The target is a polymerase nucleotidyl transferase domain-containing protein from Hyphomicrobiales, and the chain shown may be only one domain of it. The binder is a nanobody, a single antibody domain that grips mainly with three loops, CDR1, CDR2 and CDR3. Every structure here, and every verdict of better or worse, is computed; nothing is measured in a lab.

Target sequence: MSGSGRCSPEATTLAQRKRNEATRRTLAADAAVRALRDYARGHGGRYVVFGSYVTGAMRYDSDLDVLVDFPVELTPQAWRFAEDVCAGTAVPLDIHDARTATPAFCERVMSRGLLLP

Starting binder sequence: QVQLQESGGGLVQAGGSLRLSCAASGIISRNANAAWYRQTPGKQRERIAIIRFTGLTFYVDSVKGRFTISRDDAKNTMYLQMNSLIPEDTAVYYCNLLEYGDDGVPEFWGRGTQVTVSS

A model of the two together, with the target as the first chain:
């Protein structure tokens, strides 16, 4: 998209485009995480966000990493909600179900991640 | 280079309150996240609160509803308001600053401040 007829596209280097995209993904991920927190608060379960979002190292190609930890009867809706939110915020999603992930993986994610709500 | 200095720690009775401050020397990036950690003897340092540069906050379950992280960009200072303190909150509290960047994520730590909650 052209931002301005007077602003040159050649002023944006590859490094700048990567920084701009990393910033865009970070802001989009923040919006998604706010929505996930509100959903979990209202629907009796939790999400756990982990990975680069938590460490602060989100890159231009980073996904939002989410563990779904809801009661079994609520999991399908919570899973779909996370997919819908990330599609709407244009952030790629790497999503996991606490009930099917390995116990070692879940323990690491629960201990180091950001629990929502 | 950024240097962080915590203050506001001390001895307090259970049920009391403390407000920790973390003053930064130097310029903090607008994209920096701030966090508070605590450590008790014999345990690993635990992240208990984060405030992202967007204002979004997160807490561990053990402090939710009792602790509030905030920041004042005009003063280059981050805060942790600690209410309804219990003896289990006794620890050294550290502030942490993490900046976003393509080529690394510089991390800065304070020297820590002791909080002791008497029963």
């Amino acid at each position: 998209m052209s931002g301005s007829g007077r602003c040159s596209p050649e002023a944006t280097t590859l490094a700048q485009r990567k920084r701009n995209e990393a910033t865009r993904r970070t802001l989009a991920a923040d919006a998604a995480v706010r929505a996930l927190r509100d959903y979990a608060r209202g629907h009796g379960g939790r999400y756990v966000v982990f990975g680069s979002y938590v460490t602060g190292a989100m890159r231009y190609d980073s996904d939002l990493d989410v563990l779904v930890d809801f009661p079994v009867e609520l999991t399908p809706q919570a899973w779909r909600f996370a997919e819908d939110v990330c599609a709407g915020t244009a952030v790629p999603l790497d999503i996991h179900d606490a009930r099917t992930a390995t116990p070692a993986f879940c323990e690491r994610v629960m201990s180091r991640g950001l629990l929502l709500p | 280079q950024v240097q962080l200095q915590e203050s506001g720690g001390g001895l307090v009775q259970a049920g009391g309150s403390l407000r920790l401050s973390c003053a930064a020397s130097g310029i903090i990036s607008r994209n920096a996240n701030a966090a508070w950690y605590r450590q008790t003897p014999g345990k690993q340092r635990e992240r208990i609160a984060i405030i992202r540069f967007t204002g979004l906050t997160f807490y561990v379950d053990s402090v939710k509803g009792r602790f509030t992280i905030s920041r004042d960009d005009a003063k280059n200072t981050m805060y942790l308001q600690m209410n309804s303190l219990i003896p289990e909150d006794t620890a050294v509290y550290y502030c942490n600053l993490l900046e976003y960047g393509d080529d690394g994520v510089p991390e800065f730590w304070g020297r820590g401040t002791q909080v002791t909650v008497s029963s």

Residues are counted straight along each chain, not by an antibody scheme. The site on the target combines a helix running from Arg19 past Asp30 to Arg37, a short stretch from Tyr53 to Ala57, and a strand at Leu114 to Leu116. It mixes greasy patches with charges of both signs. In the starting model, the binder's CDR2 lies along the helix and strand, while CDR3 reaches Arg19, Thr26 and the stretch around Gly56.

Take F53Y/D102E first. In CDR2, Phe53 rests against the target's Thr26 and Leu27; in CDR3, Asp102 forms a salt bridge with its Arg19. Would you expect this pair to help the binder engage the target? No, it is predicted to hinder engagement. The model finds no arrangement it trusts, so the contacts cannot say why. One possibility is that tyrosine's added polarity suits Leu27 poorly.

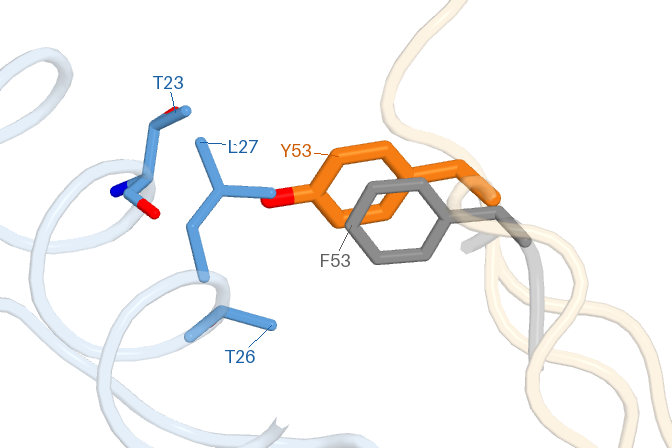
The old side chain is gray, the new one orange and the target blue in this close-up of F53Y near Thr23, Thr26 and Leu27. These views use one predicted model apiece and draw its polar contacts as dashes; only those that persist from model to model count as bonds in the text.

Now try I50L/L56G in CDR2. Ile50 only grazes the target's Leu114, while Leu56 lies against Asp30 and Arg34. True or false: this mutant binds less tightly than the current lead, still the starting design? True, by prediction. Again no reliable pose emerges. Glycine has no side chain to replace leucine's contacts, which may contribute.

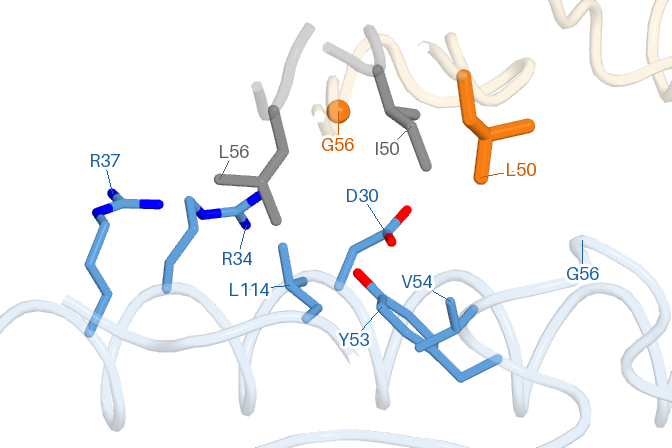
Close-up of I50L and L56G, with target residues including Asp30, Arg34 and Leu114.

G55Y/Y100G adds a large ring in CDR2 and removes one in CDR3. Gly55 has no steady target contact; Tyr100 sits against the target's Thr26 and Gly56. Is predicted binding worse or better? Worse. The pose is unreliable, and either mutation could be responsible: a bulky newcomer at 55, or the lost ring at 100.

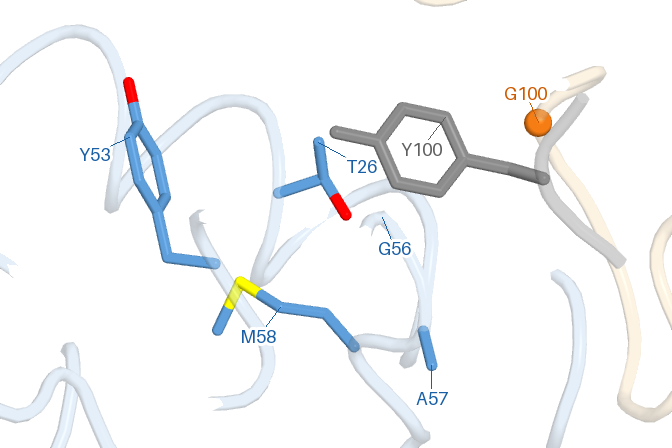
Close-up of Y100G, laid onto the earlier design's pose, with target residues including Thr26, Gly56 and Ala57.

With Y100G/D102N, both mutations fall in CDR3. Tyr100 touches Thr26 and Gly56, and Asp102 holds its salt bridge to the target's Arg19. Does the mutant bind more tightly than the current lead? No, less tightly, the model predicts, without a pose to rely on. Asparagine is uncharged and cannot keep the salt bridge, a likely cost, though Y100G changes at the same time.

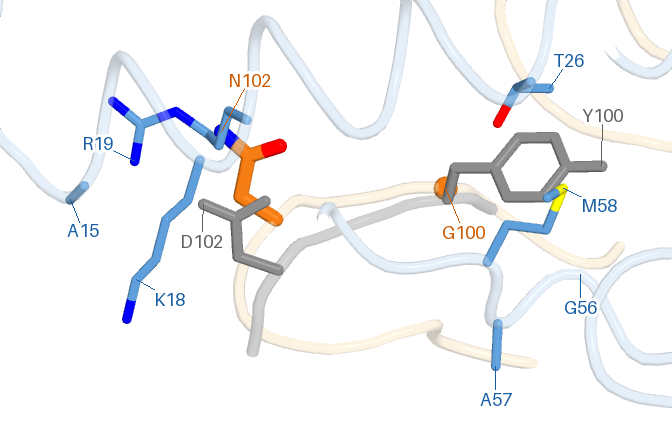
Close-up of Y100G and D102N, laid onto the earlier design's pose, with target residues including Arg19, Thr26 and Gly56.

N31I/F53L pairs a CDR1 mutation with one in CDR2. Asn31 has no steady contact, and Phe53 still rests against Thr26 and Leu27. Would you expect it to help? Yes: predicted engagement is far better, and both mutations carry forward in the new current lead. Oddly, neither new side chain holds a steady contact. Tyr100 gains a hydrogen bond to Thr26 but leaves Gly56, and Arg52 loses one of its bonds to Tyr53. The contacts don't explain so large a gain.

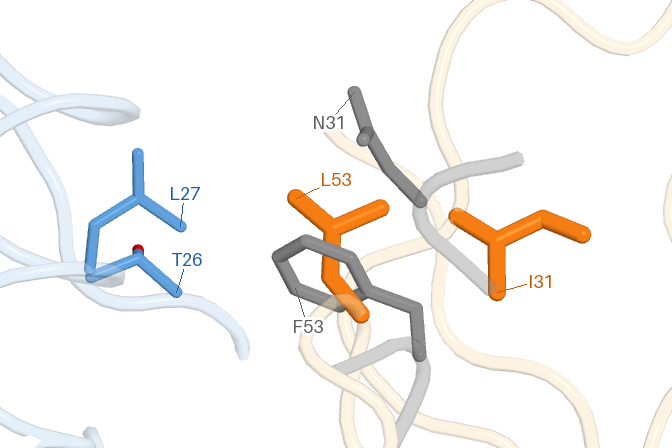
Close-up of N31I and F53L beside the target's Thr26 and Leu27.

R52T/F58L returns to CDR2. Arg52 forms a salt bridge with the target's Asp30, lies against Tyr53 and bonds to Tyr53's backbone. Phe58 fills a greasy patch of Val33, Tyr53, Leu114 and Leu116. True or false: the mutant binds less tightly? True, and by a wide predicted margin. No pose is dependable, but threonine is short and uncharged, so it cannot replace the salt bridge.

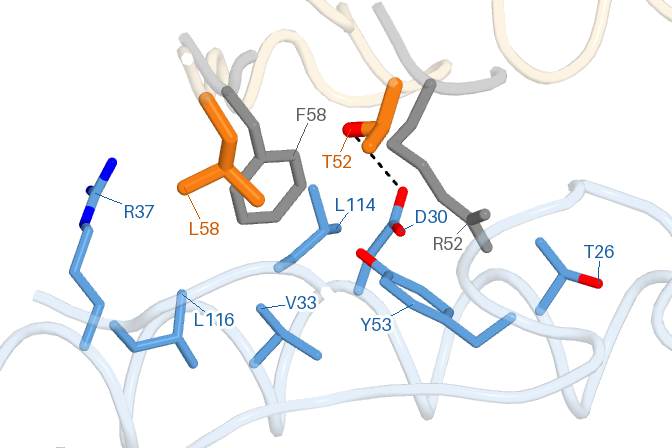
Close-up of R52T and F58L, with target residues including Asp30, Val33, Tyr53 and Leu114.

What if R52T comes with N33Q instead? Asn33, in CDR1, merely brushes the target's Tyr53, Val54 and Gly56; Arg52 has the same contacts as before. Is binding worse or better? Far worse, by prediction, and the pose is again uncertain. Losing arginine's charge opposite Asp30 is the likelier problem, though the pair doesn't isolate it.

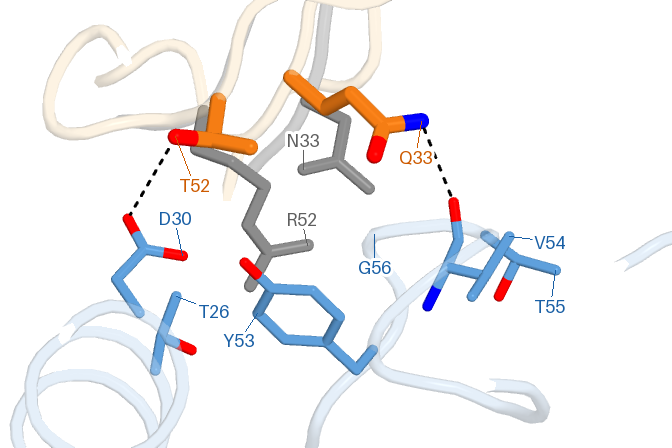
Close-up of N33Q and R52T, with target residues including Asp30, Tyr53, Val54 and Gly56.

F58L/P106D tests the greasy patch without disturbing Arg52. Phe58 touches Val33, Tyr53, Leu114 and Leu116, while Pro106 in CDR3 has no steady contact. Does this mutant bind more tightly than the current lead? No, about equally, says the prediction, so the lead stays. Leu58 keeps Val33 and Leu114, and Asp106 touches nothing steadily. Arg47 and Ile50 now meet Val54, though Arg47 loses its bond to Gly113's backbone. Leucine is smaller but still greasy, which may be enough here.

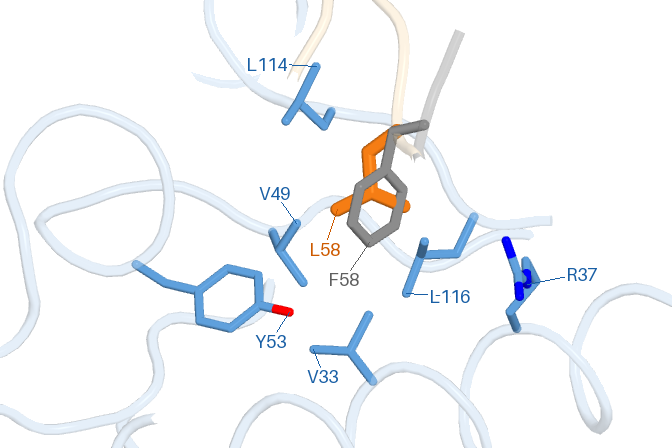
Close-up of F58L, with target residues including Val33, Tyr53, Leu114 and Leu116.

A32L/N33Q changes two neighbors in CDR1. Ala32 sits against the target's Ala57, and Asn33 brushes Tyr53, Val54 and Gly56. Would you expect help? No, predicted engagement is worse. Leu32 turns to Thr26, and Gln33 only skims Val54. Arg47 loses its bonds to the backbone of Arg112 and Gly113, and Tyr100 loses its bond to Thr26. The bulkier leucine may disturb this region.

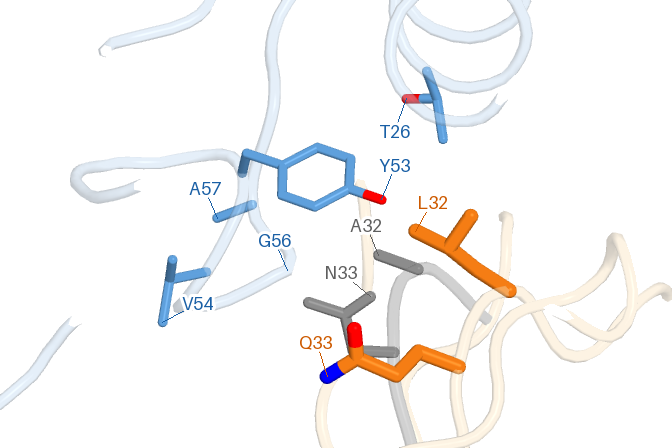
Close-up of A32L and N33Q, with target residues including Thr26, Val54, Gly56 and Ala57.

Next comes D102L/D103T in CDR3. In the current lead, Asp102 only skims the target's Arg19, and Asp103 has no steady contact. True or false: the mutant binds less tightly? True, by prediction. Leu102 actually rests more firmly on Arg19, but Tyr100 drops its bond to Thr26. Leucine also removes a negative charge beside a positive one, a plausible penalty.

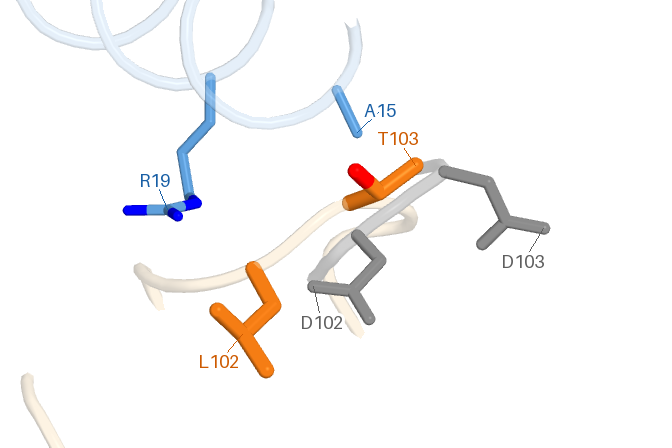
Close-up of D102L and D103T, the old binder laid onto the new pose, with the target's Ala15 and Arg19.

R52F/G104E puts an aromatic ring where Arg52 has its salt bridge to Asp30 and its contacts with Tyr53. Gly104, in CDR3, has no steady contact. Is binding worse or better? Far worse, the model predicts, with no pose worth trusting. Phenylalanine could offer a ring to Tyr53, but no charge to Asp30.

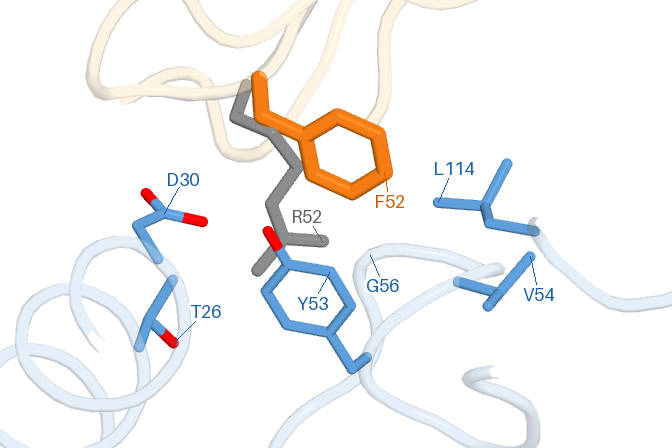
Close-up of R52F, with target residues including Asp30, Tyr53 and Val54.

Perhaps a positive charge is enough: R52K/D102Y keeps one at position 52. Arg52 has its usual contacts, and Asp102 skims Arg19. Does this mutant bind more tightly? No, it is predicted to bind far less tightly. Lys52 still touches Asp30 and Tyr53 and bonds to Tyr53's backbone, but the salt bridge is gone. Tyr102 still only skims Arg19, and Val105 leaves Ala57. The missing salt bridge probably matters.

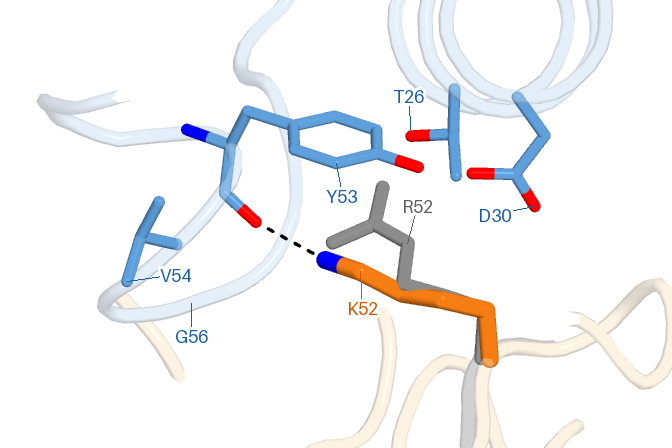
Close-up of R52K, with target residues including Asp30, Tyr53 and Val54.

R30S/R52S shortens two arginines. Arg30, in CDR1, just reaches the target's Thr23; Arg52 holds Asp30 and Tyr53. Would you expect this to help? No, the prediction is much poorer engagement. Ser52 keeps a hydrogen bond to Asp30 but loses Tyr53, and Ser30 touches nothing steadily. Tyr100's bond to Thr26 and Val105's contact with Ala57 also go. Serine is probably too small and too neutral for position 52.

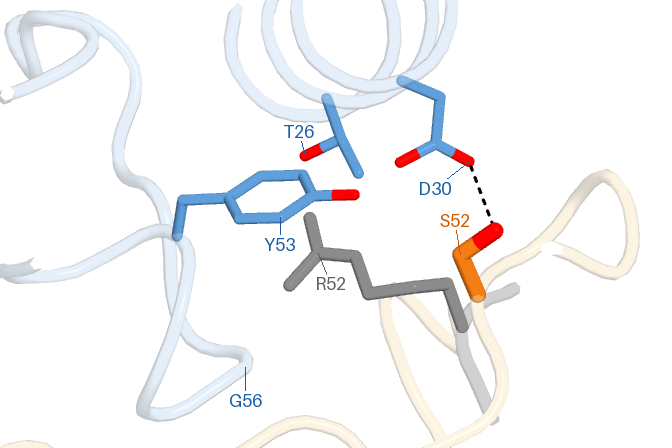
Close-up of R52S, with the target's Thr26, Asp30, Tyr53 and Gly56.

T54L/L56Q swaps the character of two CDR2 positions. Thr54 hydrogen-bonds to the target's Asp30, and Leu56 lies against Asp30, Val33 and Arg34. True or false: this binds less tightly than the current lead? True, and far less so by prediction. The model offers no firm pose. Leucine cannot make threonine's side-chain hydrogen bond, one likely loss.

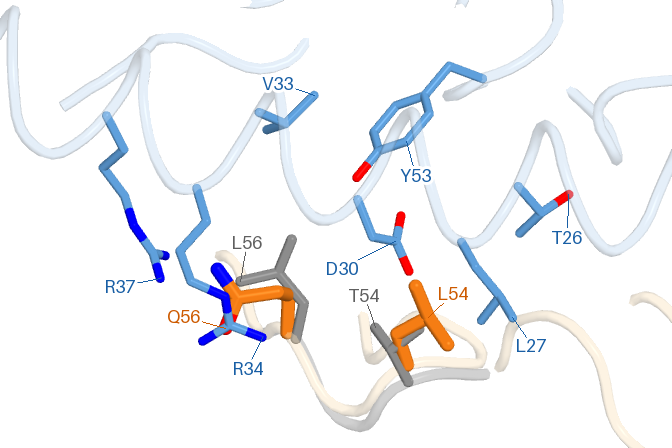
Close-up of T54L and L56Q, laid onto the earlier design's pose, with target residues including Asp30, Val33 and Arg34.

N33Q/L98V brings Gln33 back with a different partner. Asn33 brushes Tyr53, Val54 and Gly56, and Leu98 in CDR3 rests on Gly56. Is binding worse or better? Better, by prediction, and both mutations join the current lead. Gln33 now bonds to Val54's backbone and sits against Gly56, which Val98 also still touches. Asp102 rests on Arg19, while Tyr100 trades its Thr26 bond for contact with Thr23. Glutamine's extra length may help it reach the backbone.

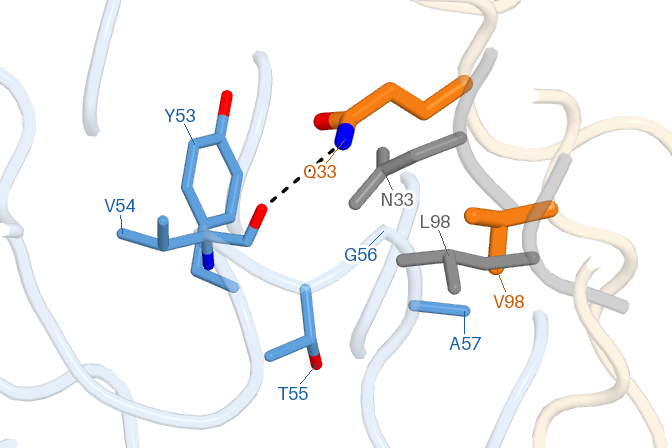
Close-up of N33Q and L98V, with target residues including Val54, Thr55 and Gly56.

F58L/Y100A trims two aromatic rings. Phe58 touches Val33, Tyr53, Leu114 and Leu116; Tyr100 touches Thr23 and Thr26. Does this mutant bind more tightly? Yes, the model predicts, so both mutations are carried forward. Leu58 gives up only Tyr53, and Ala100 has no steady contact. Asp102's salt bridge to Arg19 disappears, but Arg47 meets Val54, Thr54's backbone bonds to Arg34, and Lys64 bonds to Leu115's backbone. These gains may outweigh the losses.

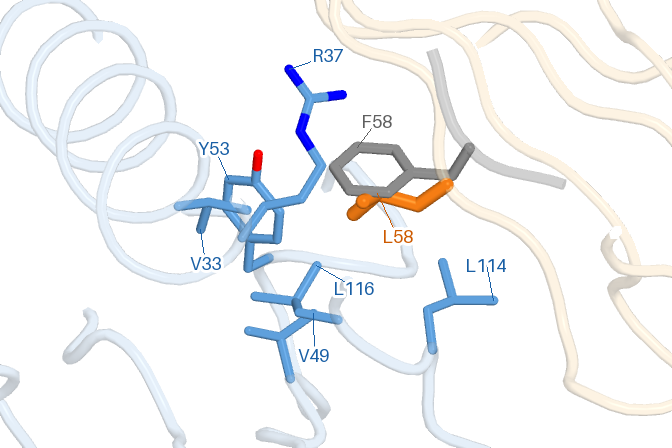
Close-up of F58L, with target residues including Val33, Tyr53, Leu114 and Leu116.

I50L/R52K makes two conservative-looking changes to this lead. Ile50 rests on the target's Leu114, and Arg52 keeps its salt bridge to Asp30. Would you expect it to help? No, predicted engagement is far worse. The whole pose shifts. Lys52 bonds to the backbone of Tyr53 and Val54 but loses Asp30, Leu50 only skims Leu114, and Gln33 drops its bond to Val54. Losing the salt bridge is again a likely factor.

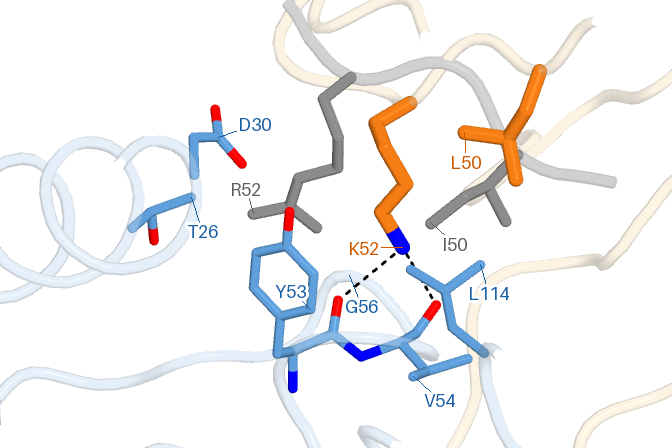
Close-up of I50L and R52K, with target residues including Asp30, Tyr53, Val54 and Leu114.

Finally, consider Q33M/L56Y. Gln33 bonds to the backbone of the target's Val54 and Thr55, and Leu56 lies against Val33 and Arg34. True or false: the mutant binds less tightly? True, far less so in the prediction, with no settled pose. Methionine cannot make glutamine's hydrogen bonds, a probable cost, though tyrosine's bulk at 56 could also contribute.

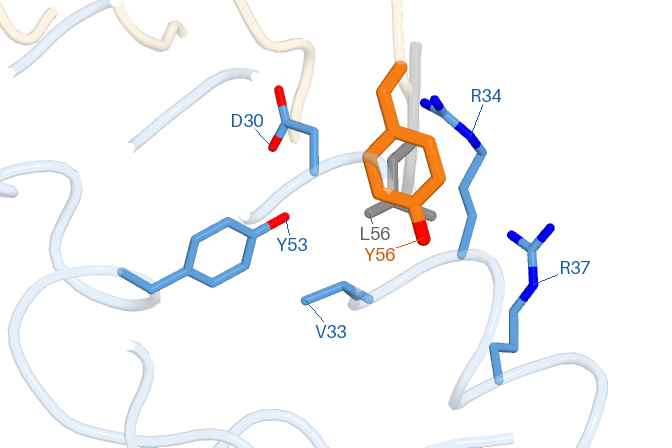
Close-up of L56Y, with target residues including Asp30, Val33, Arg34 and Tyr53.

The best design is therefore the lead carrying N31I, N33Q, F53L, F58L, L98V and Y100A, predicted to be far better than the start.

Final binder sequence: QVQLQESGGGLVQAGGSLRLSCAASGIISRIAQAAWYRQTPGKQRERIAIIRLTGLTLYVDSVKGRFTISRDDAKNTMYLQMNSLIPEDTAVYYCNLVEAGDDGVPEFWGRGTQVTVSS

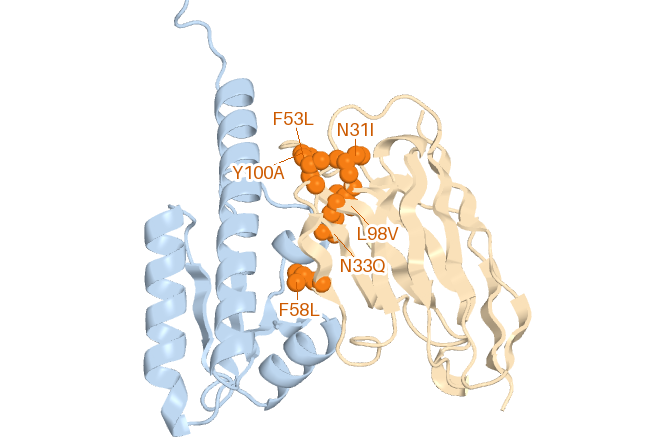
The whole final complex, with the target pale blue, the binder pale orange and the side chains that differ from the start as orange spheres.

So what does this target seem to want? Above all, the predictions favor arginine at 52, facing Asp30 and Tyr53. Threonine, phenylalanine, lysine and serine all fare far worse there; each came with a partner, but the pattern is consistent. Beside it, they favor keeping Thr54 for Asp30 and a greasy, mid-sized Leu56 against Val33 and Arg34: glycine, glutamine and tyrosine at 56 all came in losing pairs.

Near the strand, Ile50 and a greasy residue at 58 suit Leu114, and leucine serves at 58 as well as phenylalanine. At 33, glutamine can bond to the backbone around Val54, though its benefit depends on its partners. Asp102 is worth keeping near Arg19, since no replacement tried there came out ahead, but its salt bridge is absent from the best design.

Big rings are not essential: leucine at 53 and alanine at 100 both appear in the best design, although glycine at 100 came in losing pairs. What to avoid is clearer: losing the positive charge opposite Asp30, or assuming lysine can stand in for arginine there.